# Side-chain swaps in a minibinder against CheW

A tyrosine on a largely hydrophobic loop was the landmark of this site on the chemotaxis protein CheW from Bacillaceae. The site also took in neighbouring strands and the end of a helix. All structures and binding effects described here were computed, and none was measured.

Target sequence: MPKVVVFHAGKEEYALPIENVLSIEKVEEIRPIPHLPQFVMGIIKVREEMIPVLDLGNILYGTSAATETGMFLLVVQTKTLQIGLVVKEAKEILEVSDESITNVGLLAYSKTNYFSGIINLEDKMITQIDADVLVESLESIKEIKDYVNEQKAHQN

Starting binder sequence: SFSKMFQIVAHVIRPPMAVLKKDDPLDPDERREVTESVNQLIARFSSQLTEEEIRALKELHEKLLN

In silico complex, binder last:
């Protein structure tokens, strides 16, 4: 049975496949990077990787994590980039049956194509996010990747 | 009352529409494209929905975009 990490953004519950989530950590103070979009909260080093920290609430709803408490950092591996995703309450890991999942072919509109499925439970529904699609859909993703690579070069 | 399939399809529609509402109103071509995508989604599950449920989903989509 697939396992997912469940978290909040805005008033909704979302999930990522557990295989994409490397760790869940507390949010530390991070300084913004001039000239990148507001959803880029900064860059941190996790183990040996420099990763951009992204505010999911800002990406989805235009809100700001800087005005909220109790935020968590999901370290997420995608095909092209390792990121930190700031979310509310990364409170549980669920095993879900395939029959509880309705997936693929939801909306094909590019601004929302990272919503990849619905996990239907008796008392709630959880929206799956495709982390690869999300990252590649971000405004200024090329500039973000370039900045990360520049920071990695300066570590030496 | 409305079926489980209605609830699933409604939940598929709601989060993307909330995201799109973050920005300024969609231009008419984008609004048409999004509406067609929602209509195709509803059609995909239509054998598991009543006519009343289909109508309610289309009304929900219109309400969420406005």
């Amino acid at each position: 049975m697939p396992k997912v990490v469940v978290f909040h953004a805005g008033k909704e519950e979302y999930a990522l496949p557990i295989e994409n989530v490397l760790s869940i950590e507390k949010v530390e103070e991070i300084r913004p990077i001039p000239h990148l979009p507001q959803f880029v909260m900064g860059i941190i080093k996790v183990r040996e990787e420099m990763i951009p920290v992204l505010d999911l609430g800002n990406i989805l709803y235009g809100t700001s994590a800087a005005t909220e408490t109790g935020m968590f950092l999901l370290v997420v591996q995608t095909k092209t980039l390792q990121i930190g995703l700031v979310v509310k309450e990364a409170k549980e890991i669920l095993e879900v049956s395939d029959e509880s999942i309705t997936n693929v072919g939801l909306l094909a509109y590019s601004k929302t194509n990272y919503f990849s499925g619905i996990i239907n439970l008796e008392d709630k529904m959880i929206t799956q996010i495709d982390a690869d699609v999300l990252v590649e859909s971000l405004e200024s993703i090329k500039e973000i990747k370039d900045y990360v690579n520049e920071q990695k070069a300066h570590q030496n | 009352s409305f079926s489980k399939m209605f609830q699933i399809v409604a939940h598929v529609i709601r989060p993307p529409m909330a995201v799109l509402k973050k920005d300024d109103p969609l231009d008419p071509d984008e609004r048409r494209e999004v509406t067609e995508s929602v209509n195709q989604l509803i059609a995909r599950f239509s054998s598991q929905l009543t006519e009343e449920e289909i109508r309610a989903l289309k009304e929900l989509h219109e309400k969420l975009l406005n």

The 66-residue binder met that tyrosine, target Y109, with its first and second helices. Helix 1 also stretched across target F115 to the strands carrying I118, M125 and T127. Each design below was made from the best sequence up to that point, called the template, and compared with it.

1. In this model, P15L appeared to leave the binder better at binding the target. The proline in helix 1 had touched only target F115, whereas leucine also reached target E12, Y14 and T127. The longer nonpolar side chain probably filled space that proline left open, and it may have suited the helix better too. This design became the template.

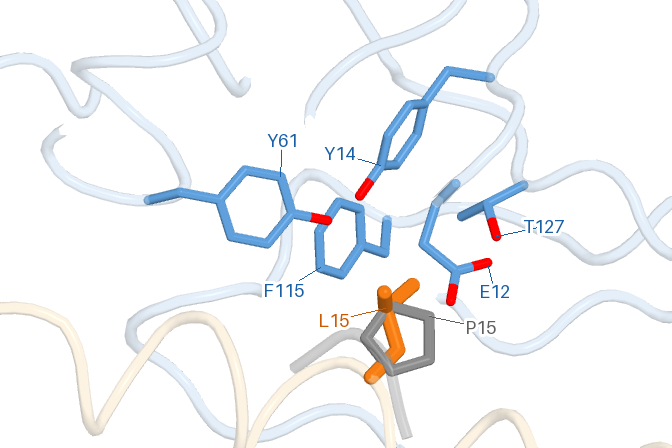
P15L beside target E12, Y14, Y61, F115 and T127, with the old side chain gray, the new one orange and target residues blue. Only one of the repeated predictions is pictured each time, with dashes for its possible hydrogen bonds; the discussion ignores those that don't recur across predictions.

2. Basically, I8W with L15S pushed predicted binding downward. Binder I8 had nestled among target T102, I118, N120 and M125. Tryptophan kept I118 and M125 and hydrogen-bonded to target T127, but the binder shifted and its H11 lost its own bond to T127. Serine at position 15 retained only target F115. Either the added bulk or the lost leucine packing could have been responsible, and neither swap was kept.

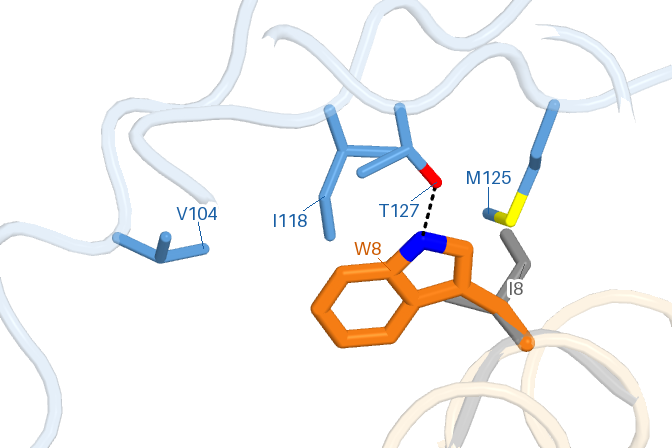
I8W with target V104, I118, M125 and T127, the old binder superimposed on the new pose.

3. With K4R and E36S, affinity for the target was expected to stay put. Arginine, near the start of helix 1, lay against target N120 as lysine had, and added hydrogen bonds to it and to the backbone of target L121. Position 36 in helix 2 made no lasting contact in either form. The new bonds may have done little more than replace bonds to water. The template was unchanged.

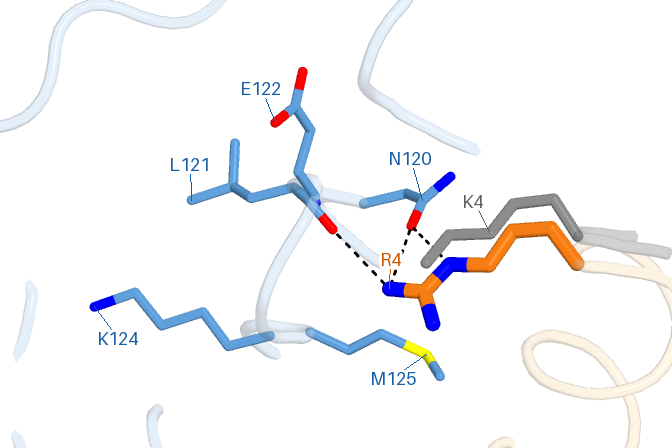
K4R near target N120, L121, E122, K124 and M125.

4. After L15F and K22R, the modelled binder held on to the target more loosely than the template did. Phenylalanine stayed against target F115 and T127 but gave up E12 and Y14, suggesting that a flat ring fitted this spot less well than leucine. Farther along helix 1, arginine touched target G62 in place of L60 and Y61. The two effects could not be separated, and both swaps were dropped.

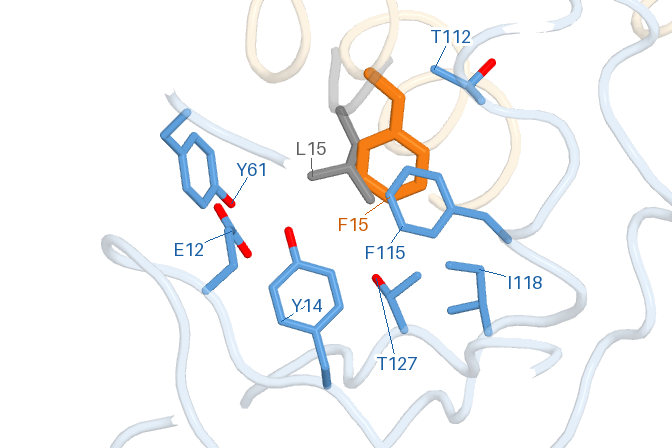
L15F among target E12, Y14, Y61, T112, F115, I118 and T127.

5. Binding was computed for the design with K4Y and R44M, and the result was a loss relative to the template. Tyrosine only grazed target N120, where lysine had rested against it. In helix 2, methionine preserved the contact with target L107 but could not replace arginine's hydrogen bond to the backbone of target N103. Either change may have contributed, and the template stood.

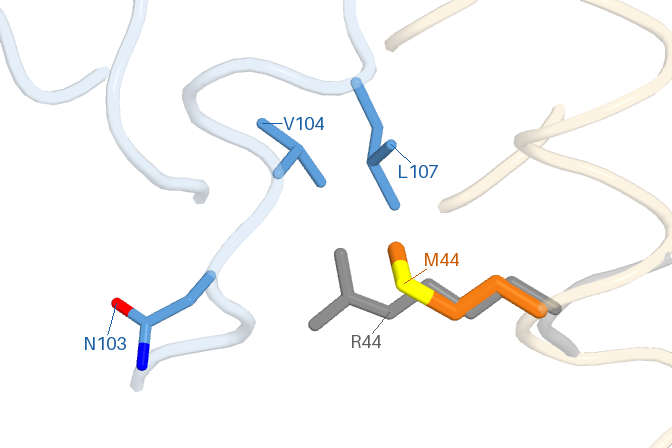
R44M beside target N103, V104 and L107.

6. The sequence containing P16M was predicted to bind the target more tightly. Both side chains met only target T112, so direct contacts did not explain the gain. Elsewhere, binder K22 picked up target I59 and binder F45 picked up target V104, while binder H11 lost its hydrogen bond to target T127. Proline lacks the backbone NH that a regular helix needs, so replacing it with a flexible residue may have let helix 1 settle better. P16M was carried forward.

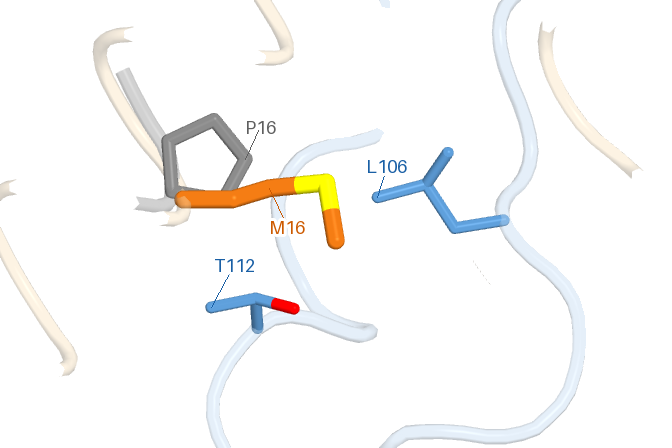
P16M next to target L106 and T112.

7. In this model, K22L with E33I appeared to leave the binder worse at binding the target. Lysine had stretched along target I59, L60 and Y61, but the shorter leucine reached only Y61. Position 33 in helix 2 touched target Y109 before and after. Lysine's reach and charge may have suited the end of the target helix, although the loss of glutamate could also have mattered. Neither swap was retained.

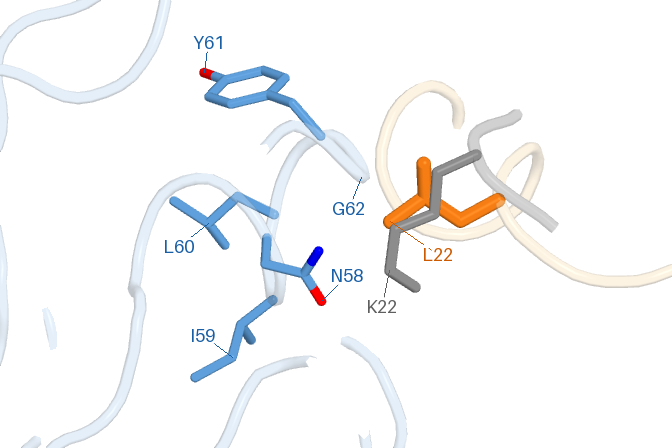
K22L alongside target N58, I59, L60, Y61 and G62.

8. Basically, I8L pushed computed binding downward. Leucine kept target T102 and I118 but lost N120 and M125, and binder K4 and V12 also came away from target N120 and V104, respectively. Leucine and isoleucine are equal in size and similarly hydrophobic, so the position of the branch probably mattered against these strands. The template kept isoleucine.

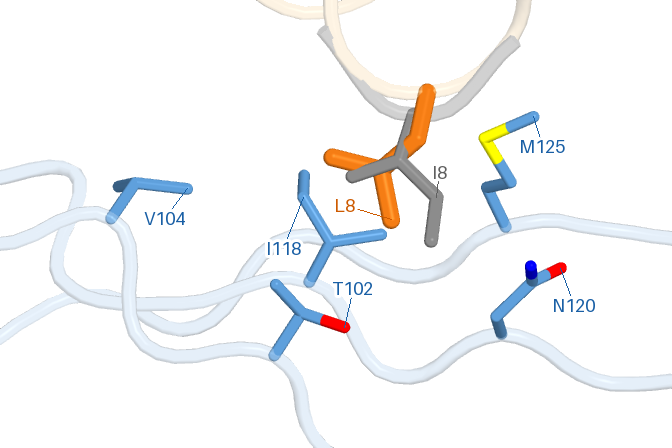
I8L among target T102, V104, I118, N120 and M125.

9. With S37I, affinity was expected to remain about where it was. Serine in helix 2 had touched target Y109, and isoleucine added target A108. Meanwhile binder K22 slipped off target I59 and L60, and binder L15 traded target E12 for Y14. Gains at the loop may have been cancelled by losses elsewhere, and the swap was not adopted.

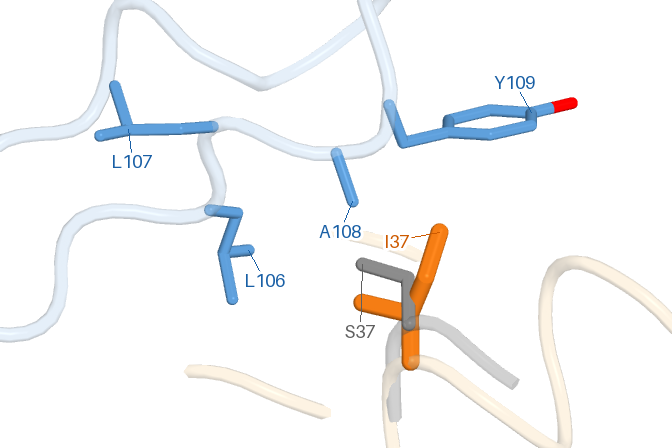
S37I beside target L106, L107, A108 and Y109.

10. After L20M and A56E, the binder was predicted to hold the target more tightly than the template did. Methionine in helix 1 stayed on target Y109 but lost leucine's contact with target K111. Position 56, in helix 3, had no steady partner on the target either way. Binder E33 gained hydrogen bonds to target S110, and binder V19 moved from target L60 and F115 to K111. This rearrangement around the loop may have helped, but neither swap could be credited alone. Both entered the template.

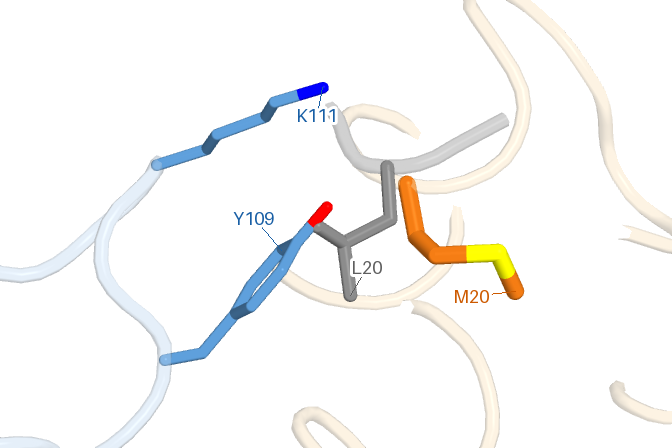
L20M with target Y109 and K111.

11. Binding was modelled for the Q7L design, and the result was parity with the template. Glutamine and leucine alike only brushed target M125. This helix 1 position probably lay too far toward the rim for a hydrophobic side chain to bury much surface. The template retained glutamine.

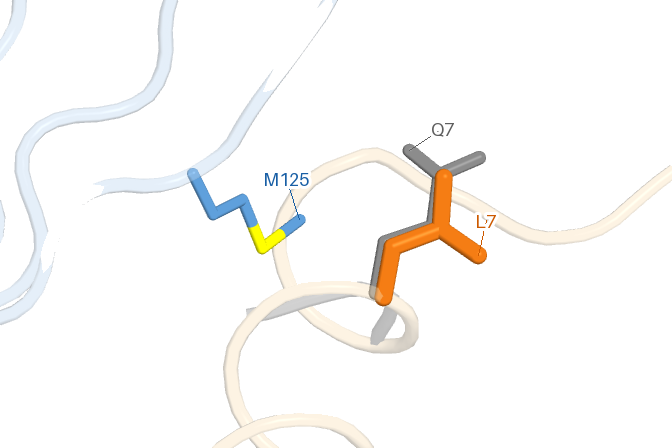
Q7L near target M125.

12. The sequence containing F45D bound the target more loosely in the model. The phenylalanine in helix 2 had covered target T102 and V104, whereas aspartate made no persistent contact. Binder M5 also parted from T102. A short, charged side chain was probably a poor substitute for a ring over this mostly nonpolar patch, and the swap was discarded.

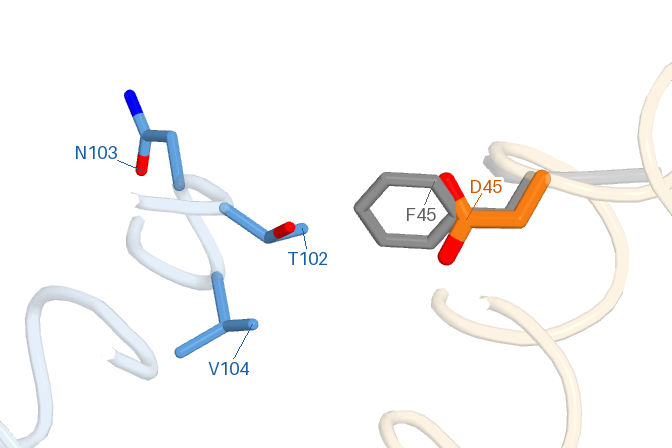
F45D beside target T102, N103 and V104.

13. In this model, K4A with Q40E appeared to leave the binder better at binding the target. Position 4 only skimmed target N120 as either lysine or alanine. In helix 2, glutamine had scarcely reached target A108, while glutamate lay against target L107. Binder V19, E30 and E36 gained contacts with target L60, K111 and A108, respectively, though binder E33 lost its bonds to target S110. A closer fit along the loop or the more negative charge may have helped, but the swaps were not tested apart. Both were carried forward.

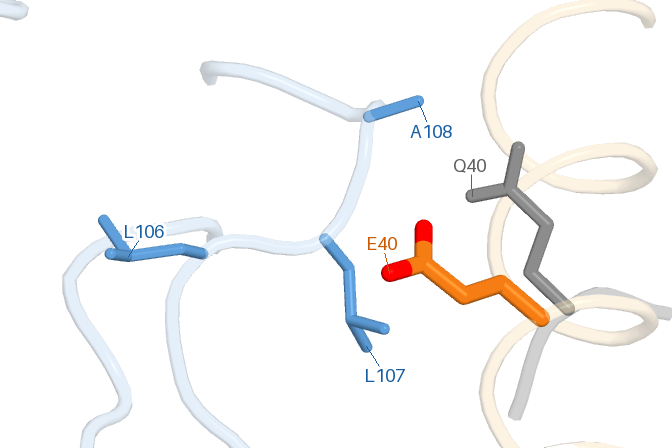
Q40E alongside target L106, L107 and A108.

14. Basically, M16W pushed predicted binding downward. Methionine by now touched target L107 and T112. Tryptophan kept these, added target A108 and Y109, and hydrogen-bonded to T112. However, binder M5, V19 and E36 lost their contacts with target T102, L60 and A108, respectively. The bulky ring may have won its local contacts at the expense of the wider fit. Methionine stayed in the template.

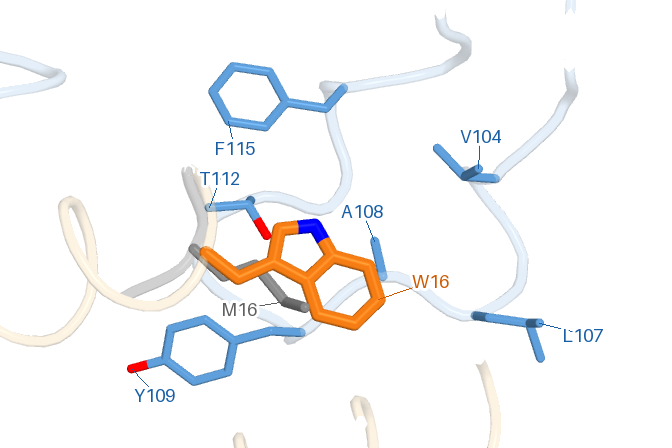
M16W among target V104, L107, A108, Y109, T112 and F115.

15. With V34R, affinity for the target was expected to decrease sharply. Both side chains touched target Y109 from helix 2, but the surroundings changed. Binder E30, E36 and S37 lost contacts with target Y109, A108 and L107, respectively, while binder D23 gained a hydrogen bond to Y109 and a contact with target K111. A long, charged residue in place of compact valine probably disturbed the seating of the tyrosine and its loop. The swap was rejected.

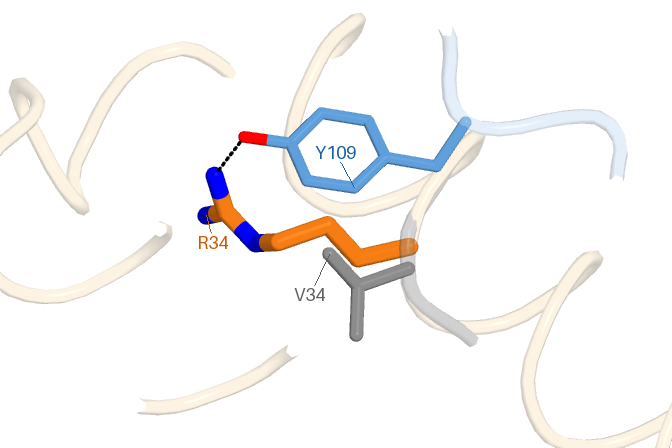
V34R next to target Y109.

16. After F45V, the modelled binder held on more loosely than the template did. Valine failed to keep the ring's contacts with target T102 and V104, and binder M5 and V12 lost touch with the same patch. Since aspartate had also fallen short here, the position seemed to need reach as well as nonpolar character. Phenylalanine was retained.

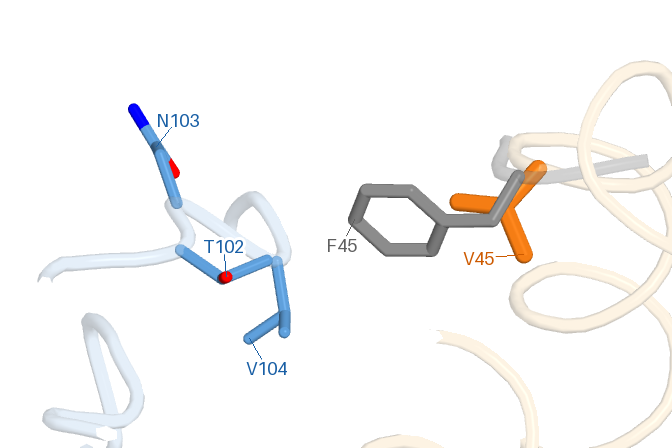
F45V near target T102, N103 and V104.

The best sequence overall was design 13, which carried K4A, P15L, P16M, L20M, Q40E and A56E. It was predicted to bind far better than the starting binder, and its interface was modelled with confidence.

Final binder sequence: SFSAMFQIVAHVIRLMMAVMKKDDPLDPDERREVTESVNELIARFSSQLTEEEIRELKELHEKLLN

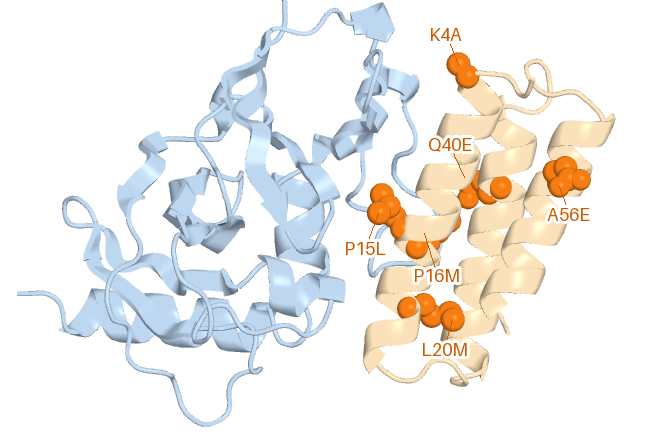
The whole final complex, with the target pale blue, the binder pale orange and the side chains that differ from the start as orange spheres.

Against this target, the predictions favored a closely fitted nonpolar face on binder helix 1. That meant isoleucine at position 8 over target I118 and M125, leucine at 15 against target F115 and T127, and flexible methionine at 16 beside target L107 and T112. Lysine remained at 22, hydrogen-bonded to the backbone of target I59, though its replacements were tried only in paired swaps.

On binder helix 2, they favored compact valine at 34 against target Y109 and a large ring at 45 over target T102 and V104. Binder M20, E30 and E33 also surrounded the tyrosine. Polar contacts edged this core in the final model, with binder D23 and E30 forming salt bridges to target K111 and binder S37 and R44 bonding to the backbone of the target loop.

The predictions argued most strongly against arginine at binder position 34. They also disfavored proline at 15 or 16, tryptophan at 16, leucine at 8 and short side chains at 45. Extra hydrophobicity at 7 or 37 brought no predicted gain, so the target seemed to reward side chains of a fitting shape more than added bulk.